Scientist: The target is a bacterial protein of the MSMEG_0570 family, and the binder is a helical minibinder of 73 residues.

The target sequence is MPEMTFRVRWPDGVEQRCYSPSLVVHEHFSIDDCYTVADFVERTGRAMAEASDRVRARFGFACTSAAATAEAVSRAAARYPGDAAVRVVAMHPPLEAS

The starting binder is PSIEEMVEALASMPREKALKFLRYIRKRYGSKIAQAVLKQLYKRLSKGSSEDRKKAEHLIHHFIAEEEAEERR

Structure prediction before any mutation:
Amino acid sequence: MPEMTFRVRWPDGVEQRCYSPSLVVHEHFSIDDCYTVADFVERTGRAMAEASDRVRARFGFACTSAAATAEAVSRAAARYPGDAAVRVVAMHPPLEAS
Amino acid sequence: PSIEEMVEALASMPREKALKFLRYIRKRYGSKIAQAVLKQLYKRLSKGSSEDRKKAEHLIHHFIAEEEAEERR
Repeated sequence: MPEMTFRVRWPDGVEQRCYSPSLVVHEHFSIDDCYTVADFVERTGRAMAEASDRVRARFGFACTSAAATAEAVSRAAARYPGDAAVRVVAMHPPLEAS
Repeated sequence: PSIEEMVEALASMPREKALKFLRYIRKRYGSKIAQAVLKQLYKRLSKGSSEDRKKAEHLIHHFIAEEEAEERR
């Protein structure tokens, strides 16, 4: 399946499946790693901005899916303290080993 | 098929099939043709539903990923 998704587990155990329009998220966070909520929001924001910039560079328009993902993560994160832990529990497709 | 015909086909296909066809277009006709098709597709689908726009952006990002992978070789 060519779709790009990642799943996170928030501090209260709630899991959220997020759409990523780009594999660039692998450059910003990794499966099974934990981050503070604040750090994860920043990482996701940078990843989605990079994805949108790559579209703009080649096509001249911004990526609305990237903006939507950044907003969804930021909105969900607002329910938790910034220093609480969030874990990346799945990424599809996974980072290639070779 | 013409660029317009390829755009029409991609617009009518479900996402998985559209991605396979885009890969075929890129391989068969080259990156410049595939990019032109995607620009036209985006213009067409961006006037539609949010799901139509997401489909176009999904295909665009897969195209970019393949271009970047080839640039690394």

What does the site look like?

Colleague: It centers on a target helix bearing Ala51, Arg54, Val55, Arg58 and Phe59, followed by Phe61, Cys63, Thr64 and Ser65. The target's N-terminus, Tyr19 and Pro21 lie alongside. The binder meets this surface mainly with its third and fourth helices. All structures and binding effects here are computed, not measured.

Scientist: One candidate has tyrosine in place of Gln35 and histidine in place of Tyr42, both in the binder's third helix. Gln35 hydrogen-bonds to the backbone of target Arg58 and touches Phe59, while Tyr42 lies against target Phe61. What happens?

Colleague: It is predicted to bind more tightly and becomes the parent sequence, on which further substitutions are made. Both new residues keep the old contacts, although the binder's Lys39, Arg53 and Glu67 lose theirs. A tyrosine ring may cover target Phe59 better than glutamine does, but neither substitution can be credited alone.

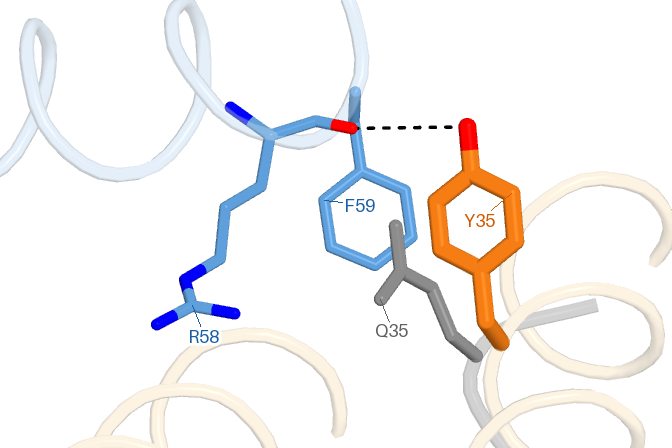
Tyrosine in place of Gln35 beside target Arg58 and Phe59, with the old side chain gray, the new one orange and target residues blue. Each close-up shows one of several predicted models, with close polar atoms joined by dashes; some don't hold up in repeat predictions, and the text doesn't count them.

Scientist: What about tryptophan in place of both Arg15 and Ile64? Arg15, in the second helix, forms a salt bridge with target Glu3. Ile64, in the fourth, nestles among target Arg54, Val55, Arg58 and Phe59.

Colleague: Predicted binding is much weaker, and no reliable complex emerges, so the parent stays. Tryptophan cannot form the salt bridge and may be too bulky for the space Ile64 fills.

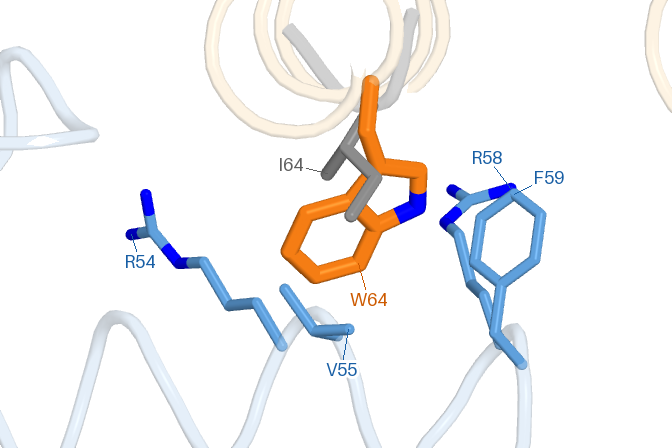
Tryptophan in place of Ile64, laid onto the earlier pose, with target Arg54, Val55, Arg58 and Phe59.

Scientist: Suppose we put lysine in place of Leu38 and leucine in place of Ile60. Leu38, in the third helix, touches target Phe59, and Ile60, in the fourth, touches target Val55, Phe59 and Phe61.

Colleague: That candidate is a far poorer predicted binder, with no dependable placement, and is set aside. Lysine brings charge to a hydrophobic patch, and leucine branches differently from isoleucine. Either could spoil the fit.

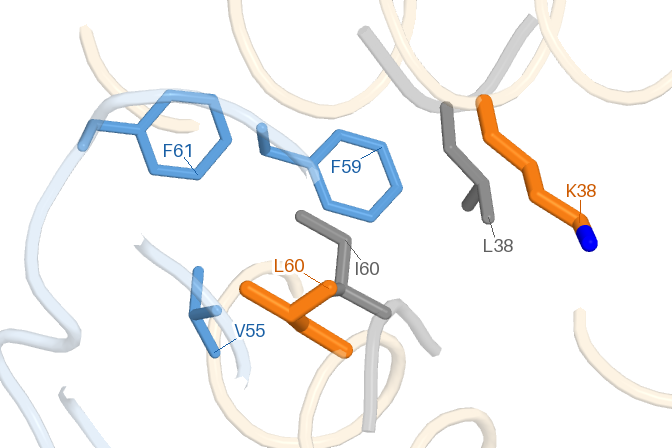
Lysine in place of Leu38 and leucine in place of Ile60, laid onto the earlier pose, with target Val55, Phe59 and Phe61.

Scientist: In the fourth helix, His58 touches target Glu3 and His62 touches target Pro2. How does phenylalanine in place of His58 fare, with alanine in place of His62?

Colleague: Predicted affinity is higher, and both are carried forward. Phe58 spreads across the target's Met1, Pro2 and Glu3. Ala62 still touches Pro2, and the binder's His61 now reaches it too. Plausibly, the nonpolar ring suits the methionine and proline, while alanine lets the N-terminus settle closer.

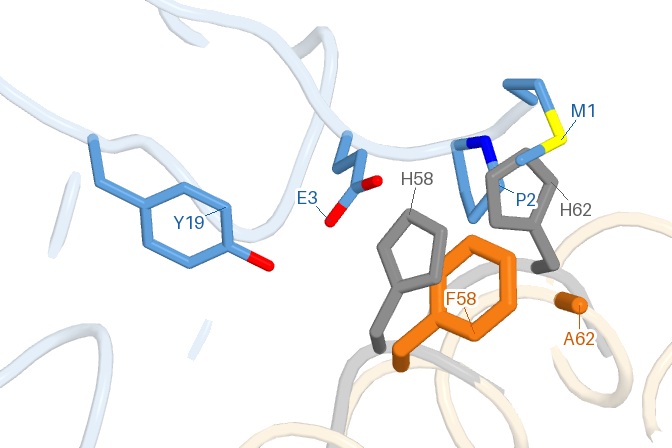
Phenylalanine in place of His58 and alanine in place of His62, with target Met1, Pro2, Glu3 and Tyr19.

Scientist: Take isoleucine in place of Leu19 and lysine in place of Ile60. Leu19, in the second helix, rests on target Met1, and Ile60 sits on the hydrophobic patch.

Colleague: The pair is predicted to diminish binding greatly, leaving the docking uncertain, and is dropped. Burying a charge among target Val55, Phe59 and Phe61 seems the likelier cause, though the substitution at 19 may contribute.

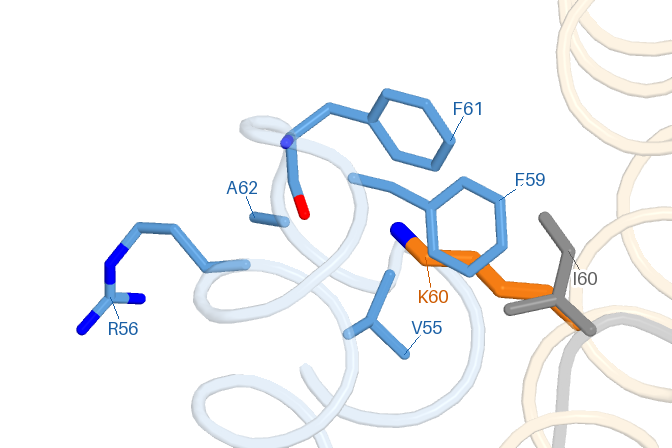
Lysine in place of Ile60, laid onto the earlier pose, with target Val55, Arg56, Phe59, Phe61 and Ala62.

Scientist: And valine in place of Phe63, with glutamine in place of Glu71? In the fourth helix, Phe63 touches target Phe59, and Glu71 forms a salt bridge with target Arg58.

Colleague: Predicted binding is about the same, and the parent is kept. Neither new residue holds a steady contact, and the binder's Tyr35 trades its backbone hydrogen bond for packing against target Arg58. The lost contacts may be peripheral, or the new packing may compensate.

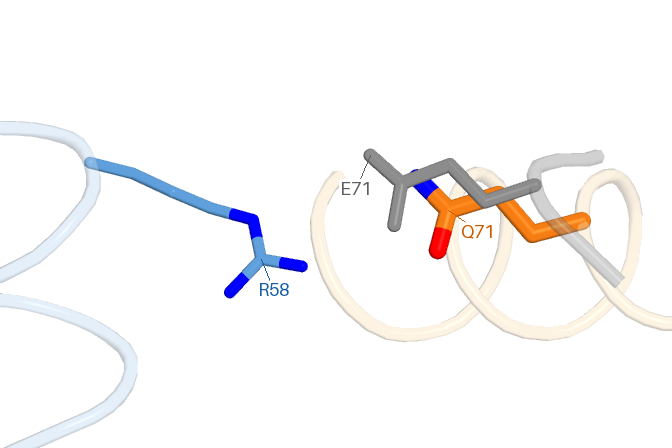
Glutamine in place of Glu71, with target Arg58.

Scientist: Consider tyrosine in place of Leu38 and methionine in place of Glu67. Leu38 leans on target Phe59, while Glu67, in the fourth helix, only grazes target Arg58.

Colleague: This candidate is predicted to bind much more weakly and is not kept. Its position on the target is unresolved. Tyrosine may crowd the space beside Phe59, but the methionine's share is unknown.

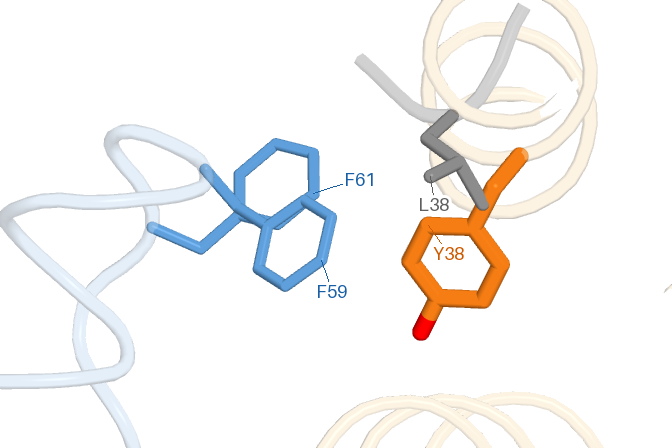
Tyrosine in place of Leu38, with target Phe59 and Phe61.

Scientist: What of lysine in place of Glu57 and isoleucine in place of Phe58? Glu57, in the fourth helix, lies against target Cys63 and Thr64 and hydrogen-bonds to the backbone and side chains of Thr64 and Ser65. Phe58 covers the target's N-terminus.

Colleague: Predicted affinity is far lower, with no trustworthy pose, so we stay with the parent. Lysine's side chain cannot accept hydrogen bonds as a carboxylate does, and isoleucine lacks the broad ring. Both losses could matter.

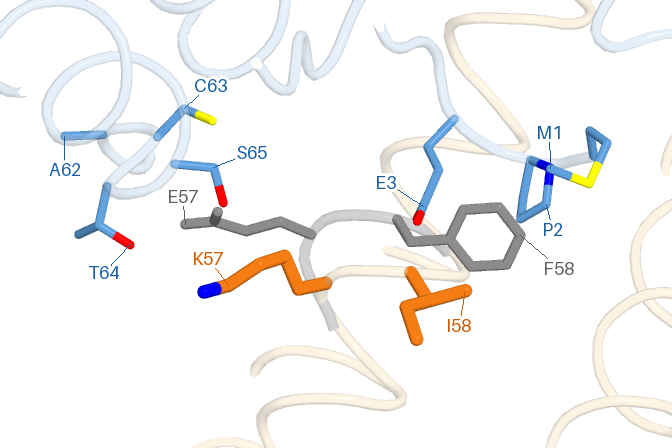
Lysine in place of Glu57 and isoleucine in place of Phe58, with target Met1 to Glu3 and Ala62 to Ser65.

Scientist: Another candidate has valine in place of Glu57 and leucine in place of Glu67, so it alters that same hydrogen-bonding residue and the one brushing target Arg58.

Colleague: It is a much poorer predicted binder and is discarded. Val57 touches target Pro21 and Ser65 but makes no hydrogen bonds. Leu67 packs against target Arg58, as does the binder's Tyr35, which loses its backbone bond. Nonpolar contact apparently cannot replace Glu57's network, although that substitution never appears alone.

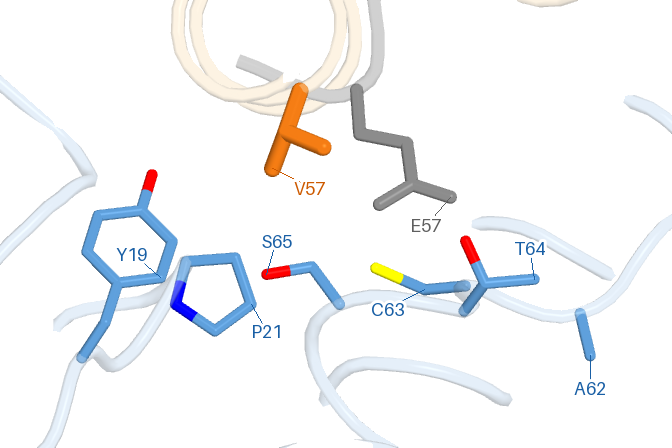
Valine in place of Glu57, with target Tyr19, Pro21 and Ala62 to Ser65.

Scientist: How about just serine in place of Phe63, which lies against target Phe59?

Colleague: Predicted binding is weaker, so Phe63 stays. Serine makes no lasting contact, and the binder's Glu71 loses its salt bridge to target Arg58. The candidate with valine here gives up the same contacts without a predicted cost, so contacts alone don't explain this. Perhaps the position needs some hydrophobic bulk to support its neighbors.

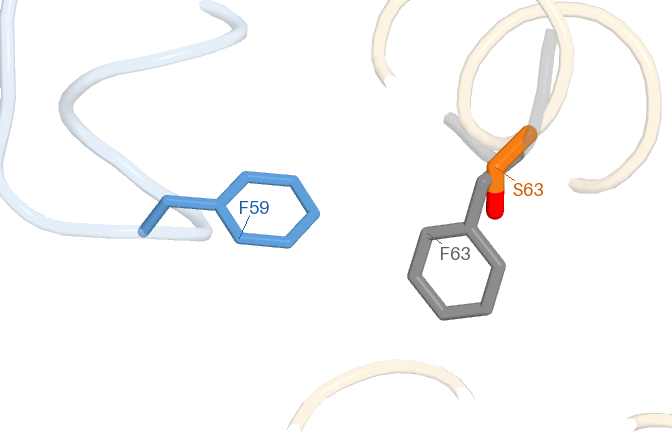
Serine in place of Phe63, with target Phe59.

Scientist: And phenylalanine in place of Ile64, the residue amid target Arg54, Val55, Arg58 and Phe59?

Colleague: That alone is predicted to diminish binding sharply, and no convincing complex forms. Ile64 remains. Taken with the tryptophan candidate, this suggests the hollow is too tight for an aromatic ring.

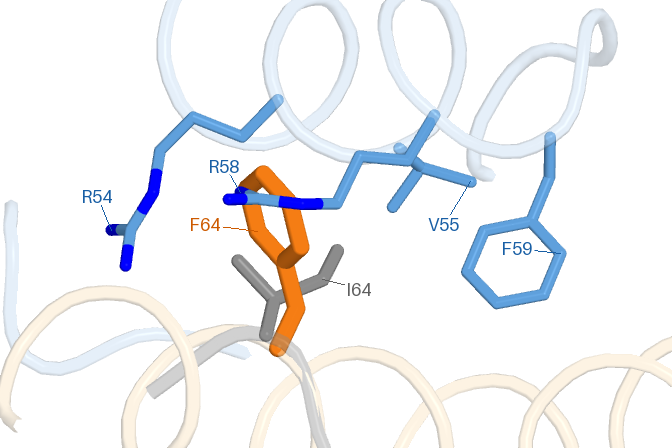
Phenylalanine in place of Ile64, laid onto the earlier pose, with target Arg54, Val55, Arg58 and Phe59.

Scientist: Its neighbor Ala65 has no steady contact with the target. What does glutamine in place of Ala65 do?

Colleague: It is predicted to boost binding, and this candidate becomes the parent sequence. Gln65 reaches target Pro2. The longer side chain probably spans a gap that alanine leaves open, extending the contact with the N-terminus.

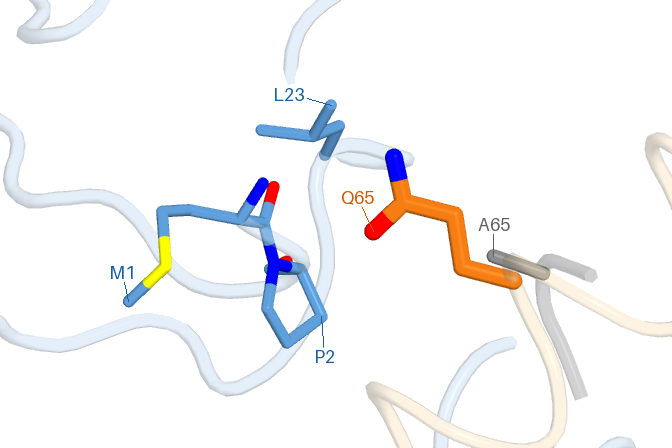
Glutamine in place of Ala65, with target Met1, Pro2 and Leu23.

Scientist: Lys32, in the third helix, has no steady contact with the target either. What about glutamate in place of Lys32?

Colleague: Predicted affinity is essentially unchanged, and Lys32 is retained. Glutamate also stays clear of the target, which is probably why reversing the charge matters so little.

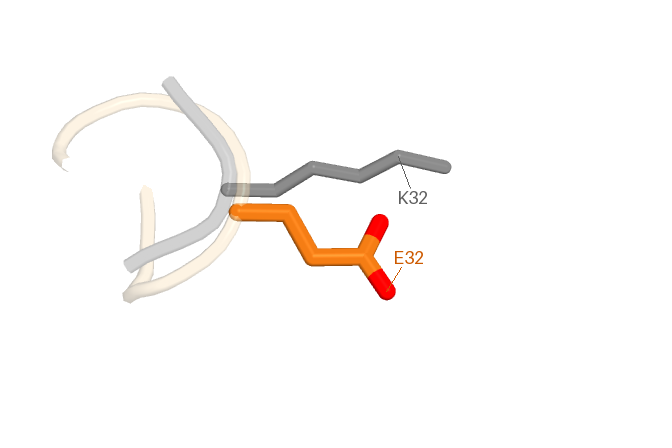
Glutamate in place of Lys32, with no target residue close enough to draw.

Scientist: Take serine in place of Pro14, a loop residue making no regular target contact, and alanine in place of Ile60, which touches target Val55, Phe59 and Phe61.

Colleague: The candidate is predicted to bind far more weakly and is not adopted. Ser14 stays off the target, and Ala60 keeps the same partners, presumably filling the space poorly. The binder's Tyr35 gains packing on target Arg58, but its Lys54 leaves target Tyr19 and its Glu71 salt bridge disappears.

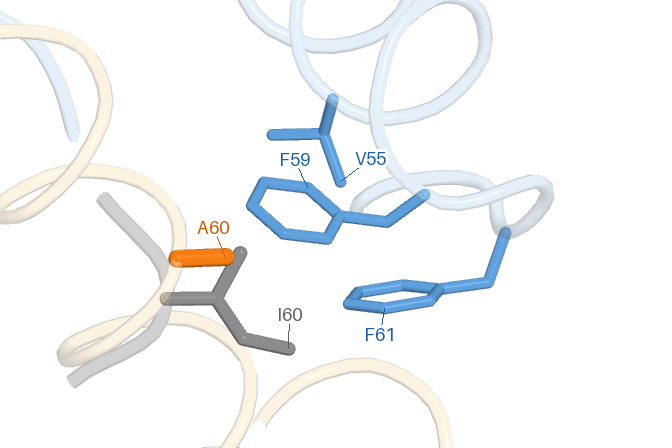
Alanine in place of Ile60, with target Val55, Phe59 and Phe61.

Scientist: What happens with arginine in place of His61 and lysine in place of Glu71? His61, in the fourth helix, sits among target Pro2, Pro21, Ala51, Val55 and Cys63. Glu71 pairs with target Arg58.

Colleague: Predicted binding is much weaker, with no well-defined pose, and the parent stands. A long, charged arginine probably fits His61's largely nonpolar pocket badly, and lysine puts a positive charge near target Arg58. The two effects cannot be separated.

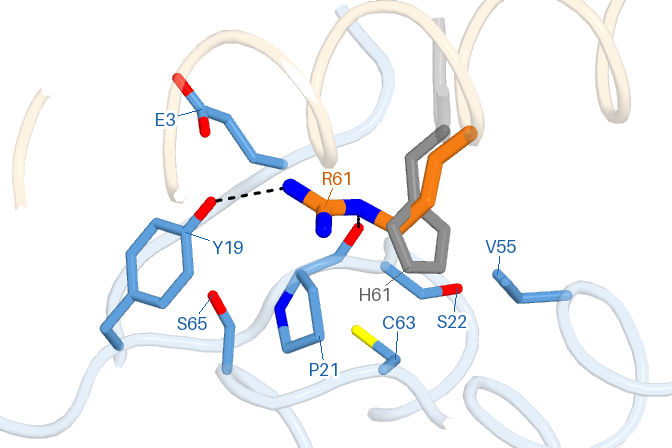
Arginine in place of His61, with target Glu3, Tyr19, Pro21, Ser22, Val55, Cys63 and Ser65.

Scientist: And threonine in place of Lys17, a second-helix residue without a steady target contact?

Colleague: It is predicted to bind about as well as the parent, which we keep. Threonine makes no lasting contact either, so this position seems to lie outside the interface.

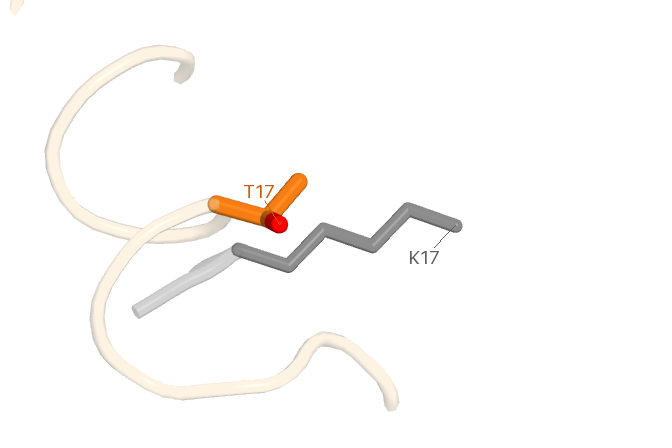
Threonine in place of Lys17, with no target residue near enough to draw.

Scientist: What about alanine in place of Ile60 by itself, over target Val55, Phe59 and Phe61?

Colleague: Predicted affinity is far lower, so Ile60 stays. Of those partners, alanine keeps only Phe59. The binder's Lys54 and Glu71 again lose their contacts, Tyr35 swaps its hydrogen bond for packing, and Gln65 gains a bond to the backbone of target Met1. This substitution suffices for a large predicted loss, probably because it leaves a hydrophobic cavity.

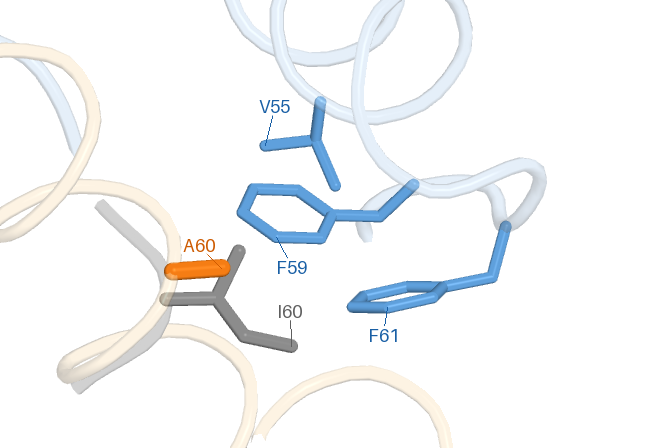
Alanine in place of Ile60 as a single substitution, with target Val55, Phe59 and Phe61.

Scientist: Consider leucine in place of Ile64 and glutamate in place of Gln65. Ile64 fills its hollow on the target helix, and Gln65 touches target Pro2.

Colleague: This is a poorer predicted binder and is not carried forward. Both new residues keep the same partners, and the salt bridge to target Arg58 passes from the binder's Glu71 to Glu67. The contacts offer no clear explanation, though leucine's shape or the added charge may be responsible.

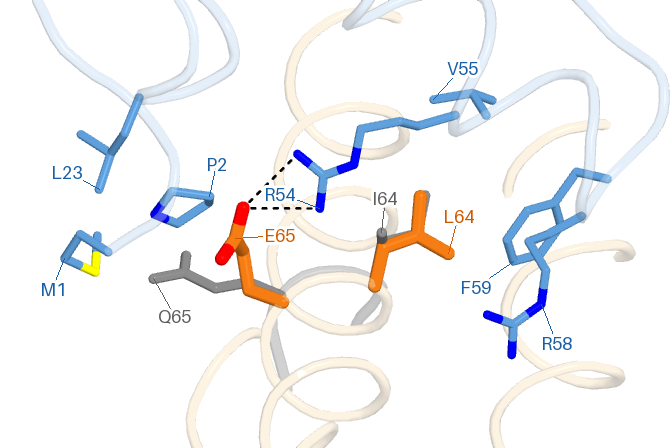
Leucine in place of Ile64 and glutamate in place of Gln65, with target Met1, Pro2, Leu23, Arg54, Val55, Arg58 and Phe59.

Scientist: How does methionine in place of His42 fare, with arginine in place of Phe58? His42 touches target Phe61, and Phe58 covers target Met1, Pro2 and Glu3.

Colleague: The pair is predicted to diminish binding greatly, and the parent is unchanged. Met42 still meets target Phe61, but the new arginine only skims target Met1 and Tyr19. The binder's His61, Ala62 and Gln65 all lose target Pro2, which suggests that Phe58 helps hold the N-terminus in place.

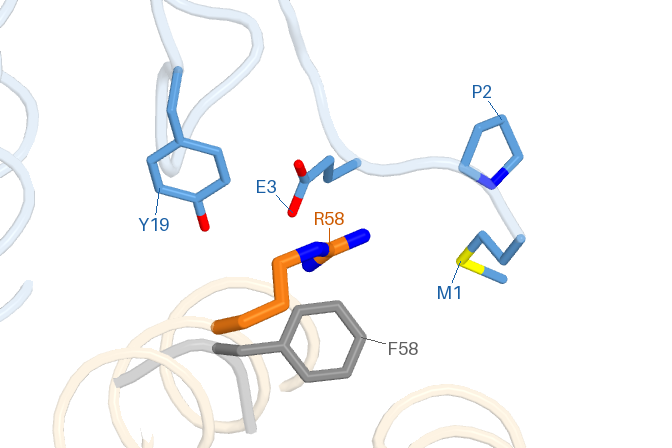
Arginine in place of Phe58, with target Met1, Pro2, Glu3 and Tyr19.

Scientist: Which design is best overall?

Colleague: The one carrying Tyr35, His42, Phe58, Ala62 and Gln65. It is predicted to bind far more tightly than the starting binder, and its interface is modelled with confidence.

Its sequence is PSIEEMVEALASMPREKALKFLRYIRKRYGSKIAYAVLKQLHKRLSKGSSEDRKKAEFLIHAFIQEEEAEERR

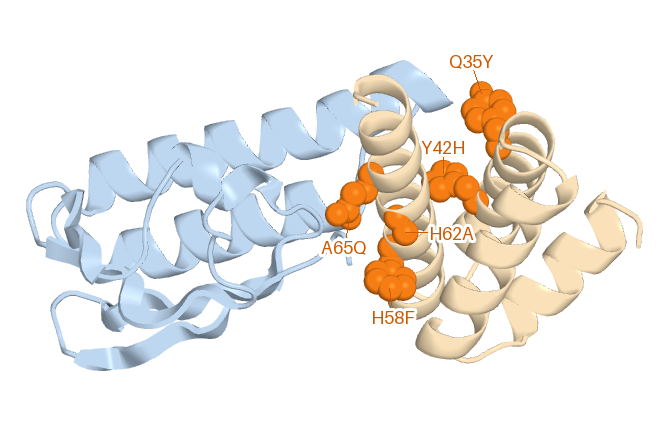
The whole final complex, with the target pale blue, the binder pale orange and the side chains that differ from the start as orange spheres.

Scientist: So what does this target want from a binder?

Colleague: The predictions favor close-fitting hydrophobic side chains around the target's Val55, Phe59 and Phe61. The clearest cases are isoleucine at binder positions 60 and 64, where alanine and phenylalanine, respectively, each bring a large predicted loss. Leu38, Tyr35, His42 and a hydrophobic residue at 63 surround that core.

On evidence from paired substitutions, they also favor glutamate at binder position 57 to hydrogen-bond with target Thr64 and Ser65, and histidine at 61 for the pocket by target Pro21. The target's N-terminus appears best served by phenylalanine at binder position 58 together with alanine at 62, and by glutamine at 65. Around the rim, the binder's Arg15 pairs with target Glu3, Glu68 with Arg54, and Glu71 with Arg58, though that last bridge seems dispensable. Binder positions 17 and 32 tolerate the substitutions tried.

The predictions argue against shrinking position 60, placing a ring at 64 or serine at 63 and, less conclusively, removing the carboxylate at 57 or bringing positive charge to 38, 58, 60 or 61.